The target was a GAF domain-containing protein from Marinicauda, possibly just one domain of the full protein.

Target sequence: MASMTDAERVAALRRYQVLDTDPDPRFQAITNTAAIALDVPIALVTLVDESRQWFKARHGLDVCETEREISFCTHAIVSTEPFIVEDAASHPVFKNNPLVTGHPFIRFYAGIPLIDKQGAALGTFCIIDAQPRTLKDDELTMLFGFAQFAMTALTAHRQKIEMETDSSLRTGS

Starting nanobody, numbered sequentially along the chain rather than by an antibody scheme: QVQLVESGGGLVQAGGSLRLSCAASGFIENFLIRAWYRQAPGKEREWVAAILLNGDSKKYADSVKGRFTISRDNAKNTVYLQMNSLKPEDTAVYYCYVFDEGAYWGQGTQVTVSA

Predicted structure:
Amino acid sequence: MASMTDAERVAALRRYQVLDTDPDPRFQAITNTAAIALDVPIALVTLVDESRQWFKARHGLDVCETEREISFCTHAIVSTEPFIVEDAASHPVFKNNPLVTGHPFIRFYAGIPLIDKQGAALGTFCIIDAQPRTLKDDELTMLFGFAQFAMTALTAHRQKIEMETDSSLRTGS
Amino acid sequence: QVQLVESGGGLVQAGGSLRLSCAASGFIENFLIRAWYRQAPGKEREWVAAILLNGDSKKYADSVKGRFTISRDNAKNTVYLQMNSLKPEDTAVYYCYVFDEGAYWGQGTQVTVSA
């Protein structure tokens, strides 16, 4: 993370071949279950591409992507630590953000960066609420768990693609 | 491999009670969430209640709060849904759900509440 350029990070993300793919029940189950478990209206598996954040899975939000510049996730991927905004309306960076002043009227954001074995921050697993909130320790632990499930699903997706590519080349050769 | 078997469904008059059971085979230890969903004919499946094992926290959909209670018996690896003050609107197939790295669903048990 700290030694990786954004161009290298985006290249790593694109090797997953997950952007613009069809909905996947595994990822959707993660977001749906997290929304119940953490009592939030919105839960997302986000992938931060060069100019957009794209939602591999979403609960409680109808759009499938936003511009990167207005995303909270762009701020979350600069570190390996959780990125938490307890009240976006009072936050000097976010108070005038279009997602705060308009729909979905974000007040609370918590995001865990999805970091692969090579250290690339692909995006986040995040939860969002229209009400300010402070996470309890057990809720934060749960959020890490869902993020780990999301990263495991991304790794499995990449491995399946790589195995299919390798098998096709060997069979053809 | 997790397998889920629901039981306890049936026909009951409005105002009555039923208790659903979901027995799980195969052990799920880590970040486990167990839940009940239901699906009425022609409607989307909806969440009803959940129990979180890392904190033993219980959550309920607004439509069932105060009437339904989720509980567990870890020794039997079983989750229960106690349904009181049943209404015709509660008529549905009820599904047991477990999440542990992936989603697992039971076969469903029919609950019918007559007026």
């Amino acid at each position: 993370m700290a030694s990786m350029t954004d161009a290298e990070r985006v290249a790593a993300l694109r090797r997953y071949q997950v952007l613009d793919t069809d909905p996947d029940p595994r990822f959707q189950a993660i977001t749906n279950t997290a929304a119940i478990a953490l009592d939030v209206p919105i839960a997302l598996v986000t992938l931060v591409d060069e100019s957009r954040q794209w939602f591999k899975a979403r609960h409680g939000l109808d759009v499938c992507e936003t511009e990167r510049e207005i995303s909270f996730c762009t701020h979350a991927i600069v570190s390996t630590e959780p990125f938490i905004v307890e009240d976006a309306a009072s936050h000097p960076v976010f108070k005038n953000n279009p997602l705060v002043t308009g729909h979905p009227f974000i007040r609370f954001y918590a995001g865990i960066p999805l970091i692969d074995k090579q250290g690339a921050a692909l995006g986040t697993f995040c939860i969002i609420d229209a009400q300010p909130r402070t996470l309890k320790d057990d809720e934060l632990t749960m959020l890490f768990g869902f993020a780990q499930f999301a990263m495991t699903a991304l790794t499995a997706h990449r491995q399946k693609i790589e195995m299919e590519t390798d098998s096709s080349l060997r069979t053809g050769s | 491999q997790v397998q889920l078997v629901e039981s306890g469904g049936g026909l009951v008059q409005a105002g009555g009670s039923l208790r659903l059971s979901c027995a799980a085979s195969g052990f799920i230890e880590n970040f486990l969430i167990r839940a009940w969903y239901r699906q009425a004919p022609g409607k989307e499946r909806e969440w009803v209640a959940a129990i979180l094992l890392n904190g033993d926290s219980k959550k309920y959909a607004d439509s069932v709060k105060g009437r339904f209670t989720i509980s567990r018996d870890n020794a039997k690896n079983t989750v229960y849904l106690q349904m009181n003050s049943l209404k015709p609107e509660d008529t549905a197939v009820y599904y047991c759900y477990v999440f542990d790295e992936g989603a697992y669903w039971g076969q469903g048990t029919q609950v019918t509440v007559s007026a």

All structures and all gains or losses in binding described here came from computation, not from experiment.

The first round made the swap Gly102Glu in the nanobody's CDR3 loop, and the predicted effect was positive. Neither the glycine nor the glutamate held a consistent contact with the target at this stage, so direct contacts did not explain the gain. The target's Arg26 lay nearby, and an added negative charge may have suited that neighborhood, since charges can attract without touching. Glu102 was carried forward in the running best.

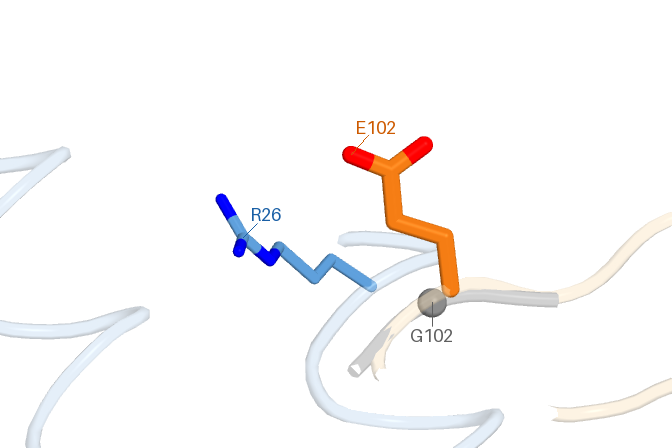
Gly102Glu near the target's Arg26, with the old side chain in gray, the new one in orange and target residues in blue. The close-ups each come from a single predicted structure, whose polar contacts are dashed; the discussion ignores those that don't recur across predictions.

Next came Leu52Ile in CDR2, which ranked far lower than the running best. Leu52 had rested against the target's Ala37, whereas the isoleucine variant could not be placed on the target with confidence. The two side chains are equally large and similarly hydrophobic, but isoleucine branches right next to the backbone. That difference in shape may have spoiled the fit or disturbed the loop. Leu52 stayed.

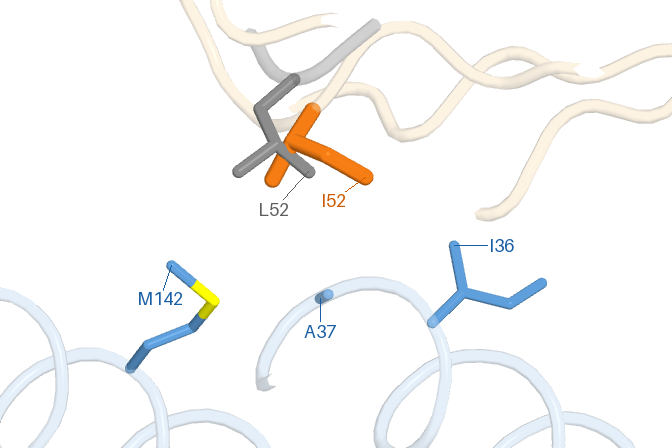
Leu52Ile beside the target's Ile36, Ala37 and Met142.

The third round combined Leu32Phe/Tyr97Phe/Glu101Asn/Glu102Trp, and the modelled interaction got weaker. In CDR1, Leu32 had leaned on the target's Phe146, and the larger phenylalanine reached Met142, Gly145 and Phe149 as well. The nanobody's Leu53 also met the target's Met142, and Trp102 lay against the target's Arg26.

Against these additions stood polar losses in CDR3. Tyr97 had formed a hydrogen bond with the target's Thr33, while phenylalanine, lacking the hydroxyl, only grazed it. Asn101 kept the contact with the target's Phe149 but lost the salt bridge that Glu101 had made to Arg26. Those losses may have outweighed the extra packing, though no single swap could be blamed. None was kept.

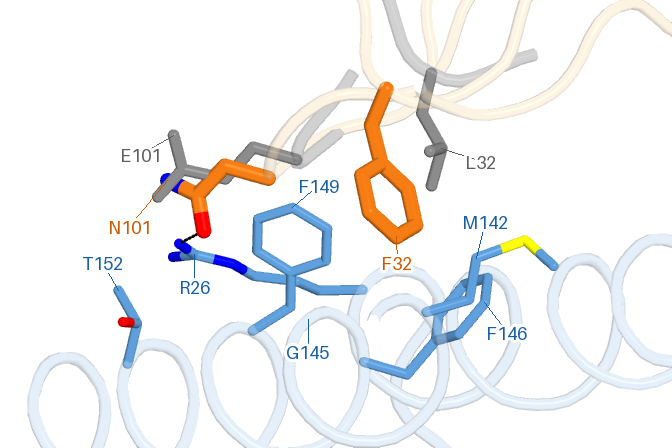
Glu101Asn and Leu32Phe with the target's Arg26, Met142, Gly145, Phe146, Phe149 and Thr152.

With Tyr97Gly, the nanobody was much less likely to bind, by the model. The tyrosine's hydrogen bond to the target's Thr33 was no longer possible, and no reliable complex emerged. Glycine removes both the hydroxyl and the ring that positions it, and it loosens the backbone at the base of CDR3, so any of these could have contributed. The running best retained Tyr97.

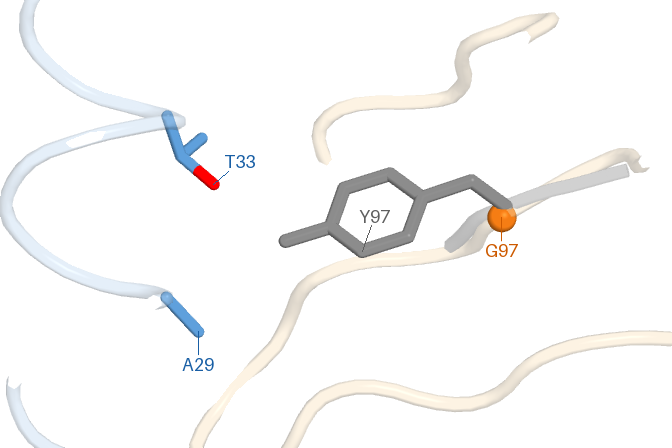
Tyr97Gly laid onto the earlier design's pose, with the target's Ala29 and Thr33.

Round five tried Phe99Trp, also in CDR3, and its predicted effect was strongly negative. Phe99 had nestled among the target's Ala29, Ile30, Thr33, Phe146 and Phe149, a mostly hydrophobic patch formed by helices. With tryptophan, the model could not settle on a binding position. A plausible reading was that the phenyl ring already filled the available space and the larger double ring did not fit. The swap was dropped.

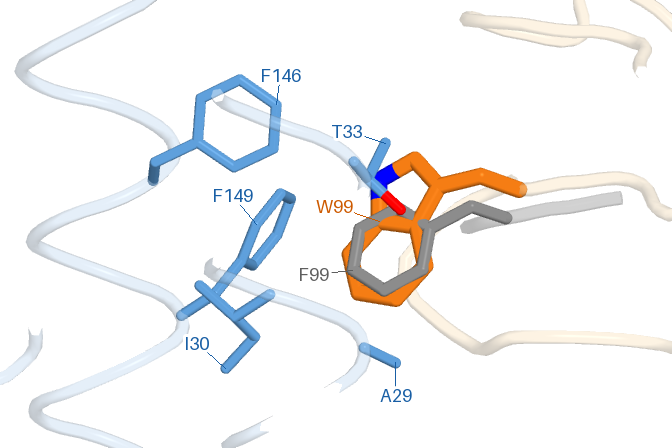
Phe99Trp among the target's Ala29, Ile30, Thr33, Phe146 and Phe149.

Leu32Gln, in CDR1, ranked lower than the running best. The leucine had touched the target's Phe146, but the glutamine found no lasting partner. The nanobody's neighboring Ile33 picked up a contact with Phe146, evidently without making up the difference. An aromatic surface generally offers a polar amide little in return for the water it must shed, which suggested that position 32 was better served by a nonpolar side chain. Leucine remained for the next round.

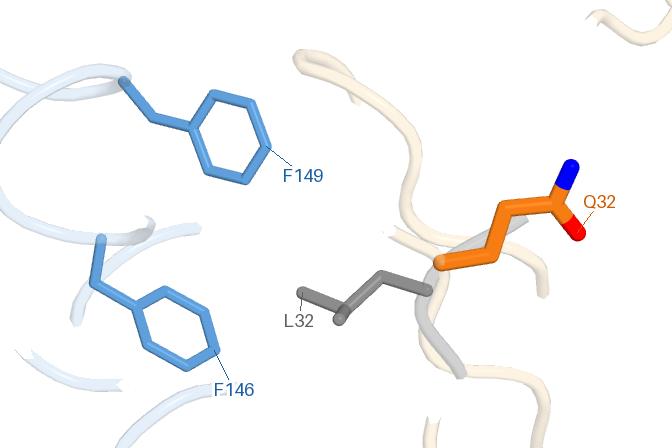
Leu32Gln next to the target's Phe146 and Phe149.

The seventh round made Tyr97Val, and the modelled interaction became far weaker. In place of a complex with a hydrogen bond from Tyr97 to the target's Thr33, the prediction gave no dependable arrangement. Valine restores some hydrophobic bulk compared with glycine, yet it is short and has no hydroxyl. Together, the two variants suggested that this position needed the tyrosine's reach, its polar tip or both. Tyr97 was again retained.

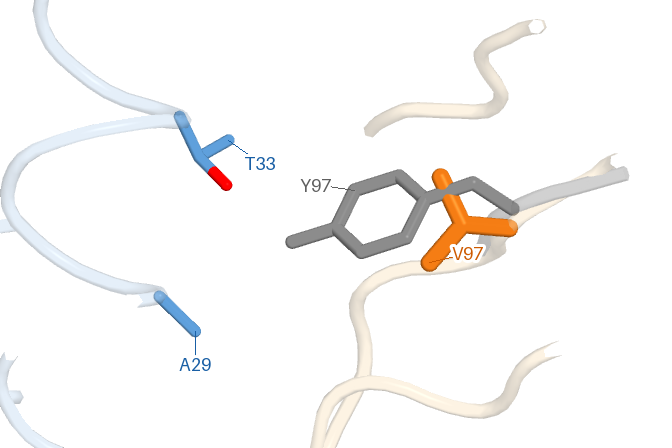
Tyr97Val laid onto the earlier design's pose, with the target's Ala29 and Thr33.

Ile33Met, in CDR1, made the nanobody more likely to bind, by the model. The isoleucine had sat against the target's Thr33. Methionine preserved that contact and extended to the target's Ile36, further along the same helix. Its side chain is longer, unbranched and flexible, which probably let it cover hydrophobic surface that isoleucine could not reach. Met33 joined Glu102 in the new running best.

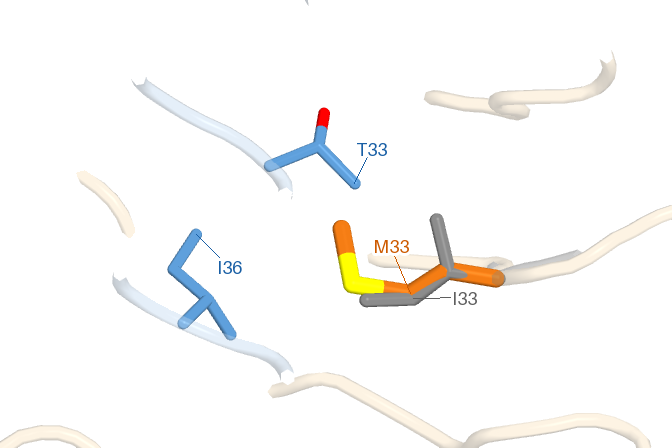
Ile33Met against the target's Thr33 and Ile36.

For Phe99Gly, in round nine, the ranking fell steeply. The ring that had lain among the target's Ala29, Ile30, Thr33, Phe146 and Phe149 was gone, and the nanobody's placement became uncertain. Where tryptophan had probably overfilled this space, glycine would have left it empty and made the loop more flexible too. Both results pointed to Phe99 as a closely fitted anchor, and it stayed.

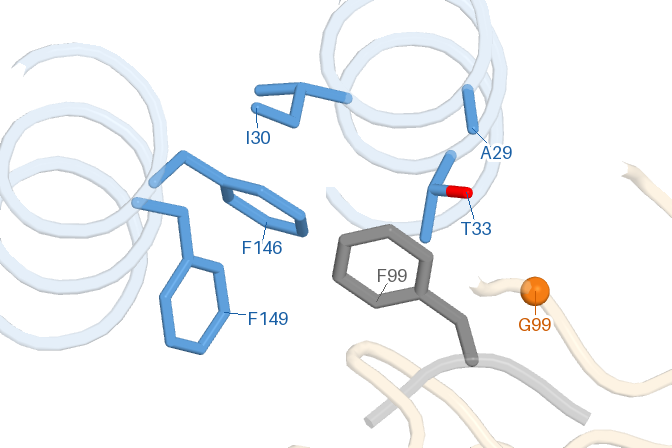
Phe99Gly with the target's Ala29, Ile30, Thr33, Phe146 and Phe149.

The tenth round brought together Leu32Ile/Met33Arg/Lys59Arg/Glu101Asn, with a large negative predicted effect. Beforehand, Leu32 had contacted the target's Phe146, Met33 its Thr33 and Ile36, Lys59 in CDR2 its Ile36 and Ala37, and Glu101 its Phe149. Afterwards there was no trustworthy complex in which to look for new contacts. Arginine at position 33 was a reasonable suspect, because it put a charge where a nonpolar chain had fitted well. However, none of these swaps was tested alone, so the cause remained open. The whole set was discarded.

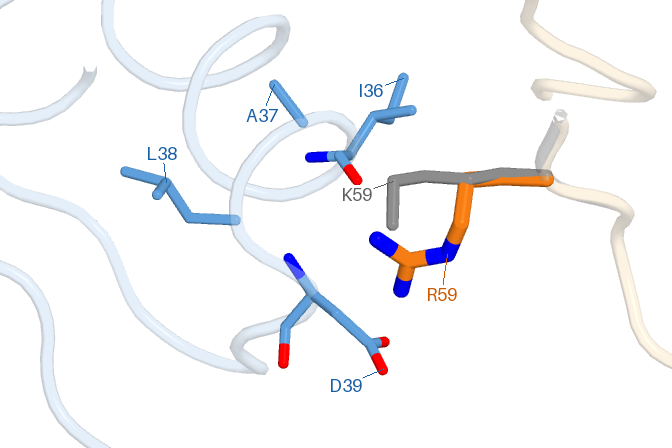
Lys59Arg laid onto the earlier design's pose, with the target's Ile36, Ala37, Leu38 and Asp39.

Leu32Val followed, and the modelled interaction grew stronger. Leucine had touched the target's Phe146, while valine touched both Phe146 and Phe149. The smaller side chain may have allowed CDR1 to settle more snugly against the aromatic rings. Set beside the glutamine result, this suggested that the position suited a compact hydrophobic group, with fit mattering more than length. Val32 became part of the running best.

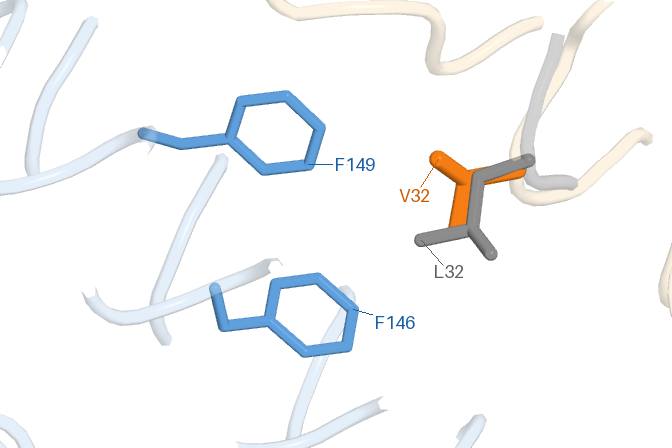
Leu32Val next to the target's Phe146 and Phe149.

In round twelve, Phe99His left the design far less likely to bind, by the model. Histidine stayed against the target's Ala29, Ile30 and Thr33, and even formed a hydrogen bond with Thr33, but it lost the phenylalanine's contacts with Phe146 and Phe149. Elsewhere, the nanobody's Leu52 gained a contact with the target's Met142, and Glu101 lost its salt bridge to Arg26. The smaller, more polar ring apparently could not span the hydrophobic patch, and a new hydrogen bond did not compensate. Phe99 was kept.

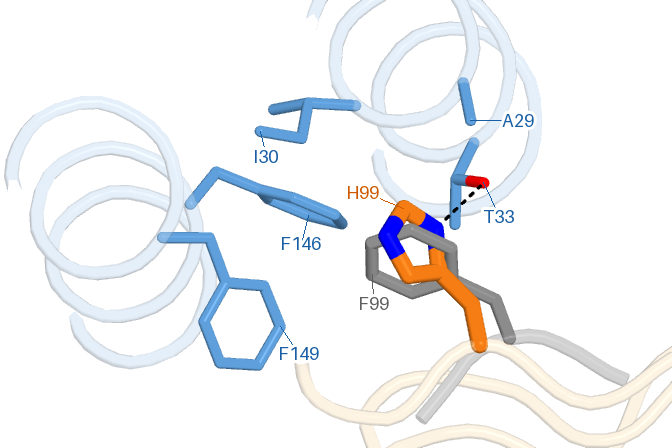
Phe99His among the target's Ala29, Ile30, Thr33, Phe146 and Phe149.

The swap Gly55Asn, in CDR2, ranked far below the running best. Gly55 had made no regular contact with the target. The asparagine formed a hydrogen bond to the backbone of the target's Thr141, but it did so with the nanobody bound in a different pose, so the bond was not simply an addition to the existing interface. Glycine may have been needed for a tight turn in the loop, or for leaving room beside the target's helix. It remained in place.

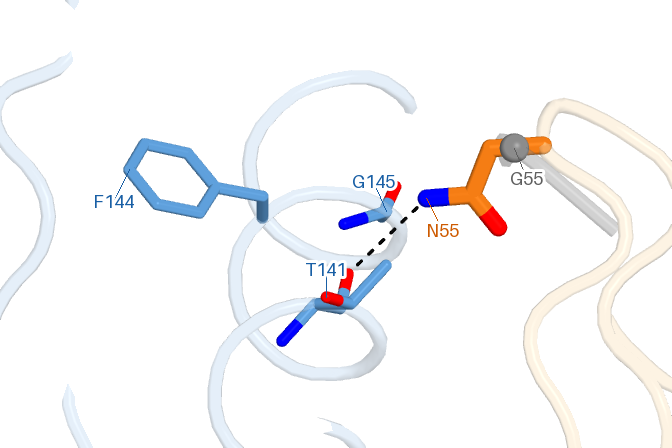
Gly55Asn with the old binder laid onto the new pose, near the target's Thr141, Phe144 and Gly145.

Round fourteen introduced Val32Leu/Tyr97His/Phe99Val/Glu101Gln, and the modelled interaction weakened greatly. The nanobody shifted on the target. Val99 only brushed the target's Ala29 and Thr33, while Leu32 took over the patch that Phe99 had occupied, adding Ala29, Ile30 and Thr33 to the Phe146 and Phe149 contacts that Val32 had made. His97 did not reproduce the tyrosine's hydrogen bond to Thr33. Gln101 lay against the target's Arg26, but without the glutamate's salt bridge or its contact with Phe149.

The nanobody's Leu53 now met the target's Gly145, Phe146 and Phe149, while Met33 and Lys59 both lost the target's Ile36. It looked as though the binder had slid to refill the hydrophobic patch at the expense of contacts elsewhere. The loss could not be divided among the swaps, and none was carried forward.

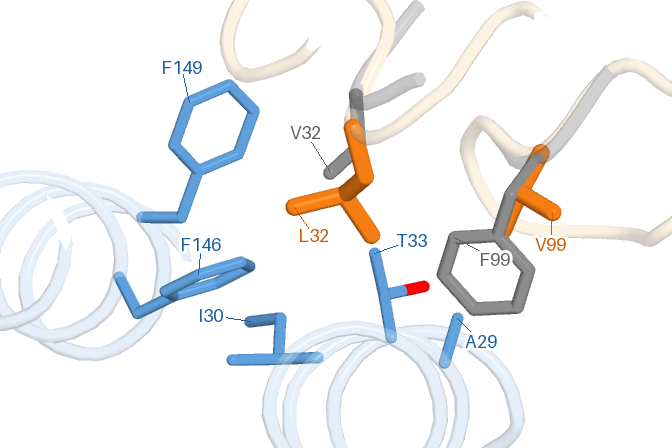
Val32Leu and Phe99Val with the old binder laid onto the new pose, among the target's Ala29, Ile30, Thr33, Phe146 and Phe149.

Asn54Leu, in CDR2, left the predicted binding essentially unchanged. Asparagine had only skimmed the target's Asp138 and Met142, and leucine made fuller contact with both. Any benefit from lying against the methionine may have been offset by placing a nonpolar group beside the charged aspartate, or this edge of the interface may simply have mattered little. The running best kept Asn54.

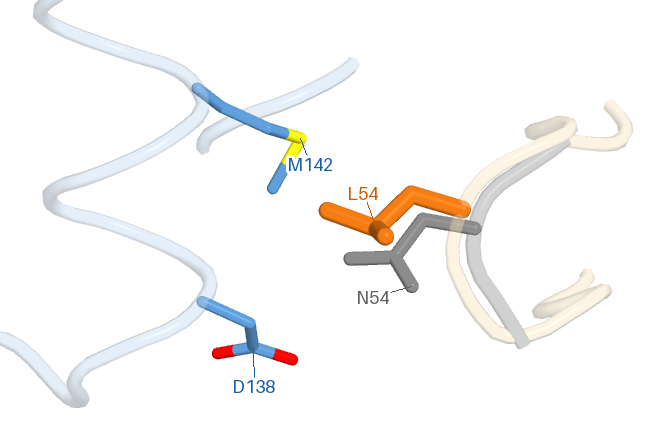
Asn54Leu beside the target's Asp138 and Met142.

With Phe99Asn, the predicted effect was sharply negative. The phenylalanine's contacts with the target's Ala29, Ile30, Thr33, Phe146 and Phe149 gave way to a complex too uncertain to interpret. Asparagine is small and polar, so it probably neither filled the space nor suited its hydrophobic lining. This agreed with the tryptophan, glycine and histidine results, which together implied a need for both the right size and a nonpolar surface. Phe99 stayed.

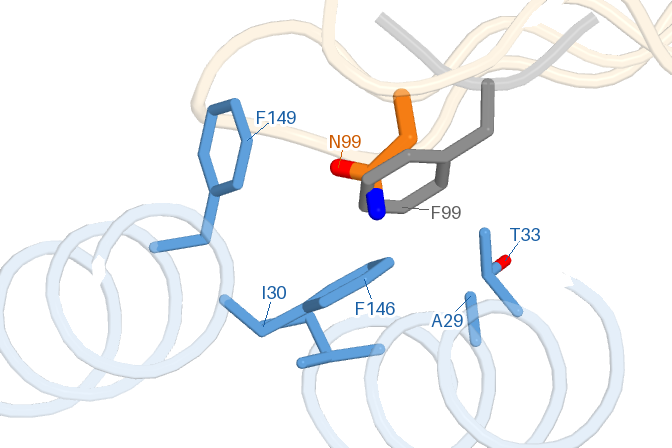
Phe99Asn with the target's Ala29, Ile30, Thr33, Phe146 and Phe149.

Round seventeen made Glu29Gly/Phe31Ile/Asn54Arg/Asp100Gln, and the design ranked higher than the running best. The nanobody's positions 29 and 31 in CDR1, and 100 in CDR3, had no persistent target contact before or after. Asn54 had lightly touched the target's Asp138 and Met142, and Arg54 just as lightly touched Asp138 and Thr141. Val32 even lost its contact with the target's Phe146. The contacts therefore did not account for the gain. Removing two acidic residues and placing a positive charge near Asp138 might have helped, as might altered loop shapes, but no swap could be credited individually. All four were kept.

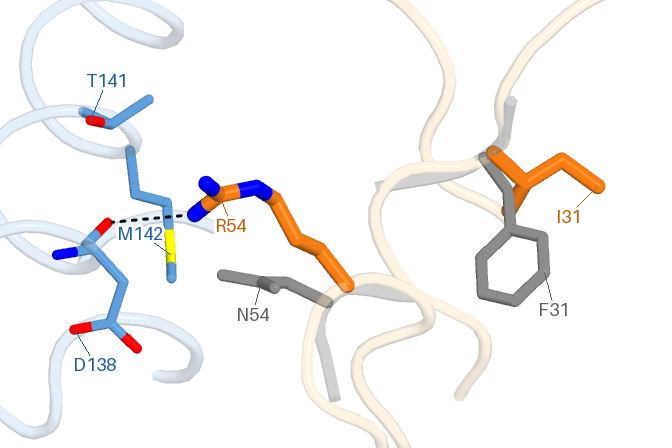
Asn54Arg and Phe31Ile, shown with the target's Asp138, Thr141 and Met142.

That design was the best overall. It carried Glu29Gly/Phe31Ile/Leu32Val/Ile33Met/Asn54Arg/Asp100Gln/Gly102Glu, ranked far above the starting nanobody and had a confidently predicted interface.

Final sequence: QVQLVESGGGLVQAGGSLRLSCAASGFIGNIVMRAWYRQAPGKEREWVAAILLRGDSKKYADSVKGRFTISRDNAKNTVYLQMNSLKPEDTAVYYCYVFQEEAYWGQGTQVTVSA

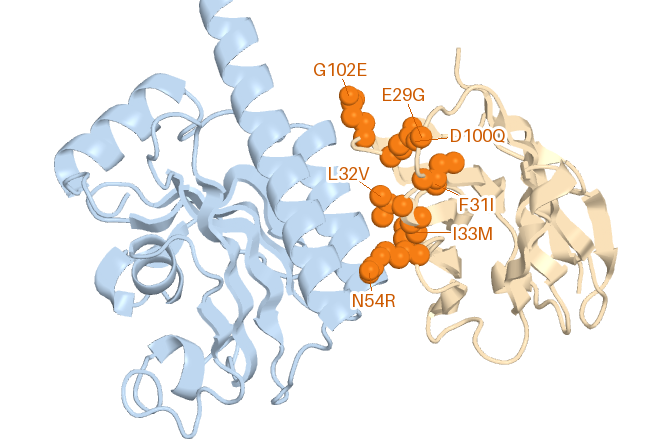
The whole final complex, with the target in pale blue, the binder in pale orange and the side chains that differ from the start as orange spheres.

Taken together, the predictions favored a binder anchored on the target's helical patch of Ala29, Ile30, Thr33, Phe146 and Phe149. The nanobody's Phe99 filled that patch, and every larger, smaller or more polar replacement tried was predicted to bind far more weakly. Beside it, the model preferred Tyr97, with the length and hydroxyl to hydrogen bond to the target's Thr33. In CDR1, it favored a compact hydrophobic valine at position 32, against the target's Phe149, and a long, flexible methionine at position 33, spanning the target's Thr33 and Ile36.

Around that core, the nanobody's Leu52 met the target's Ala37 and Met142, Lys59 met Ala37, and the framework residue Trp47 met Ile36, although Trp47 was never varied and Lys59 was changed only in combination. Acidic side chains appeared to suit the CDR3 edge near the target's Arg26. In the final complex, Glu101 lay against the target's Phe149 and Glu102 formed the salt bridge with Arg26, a bond that Glu101 had made in some earlier designs. Position 54 seemed more tolerant.

The predictions argued against replacing Phe99, shortening Tyr97, putting a polar side chain at position 32, exchanging Leu52 for isoleucine or giving up Gly55. They also gave little reward to new contacts or hydrogen bonds that came with a changed pose or with the loss of the core contacts.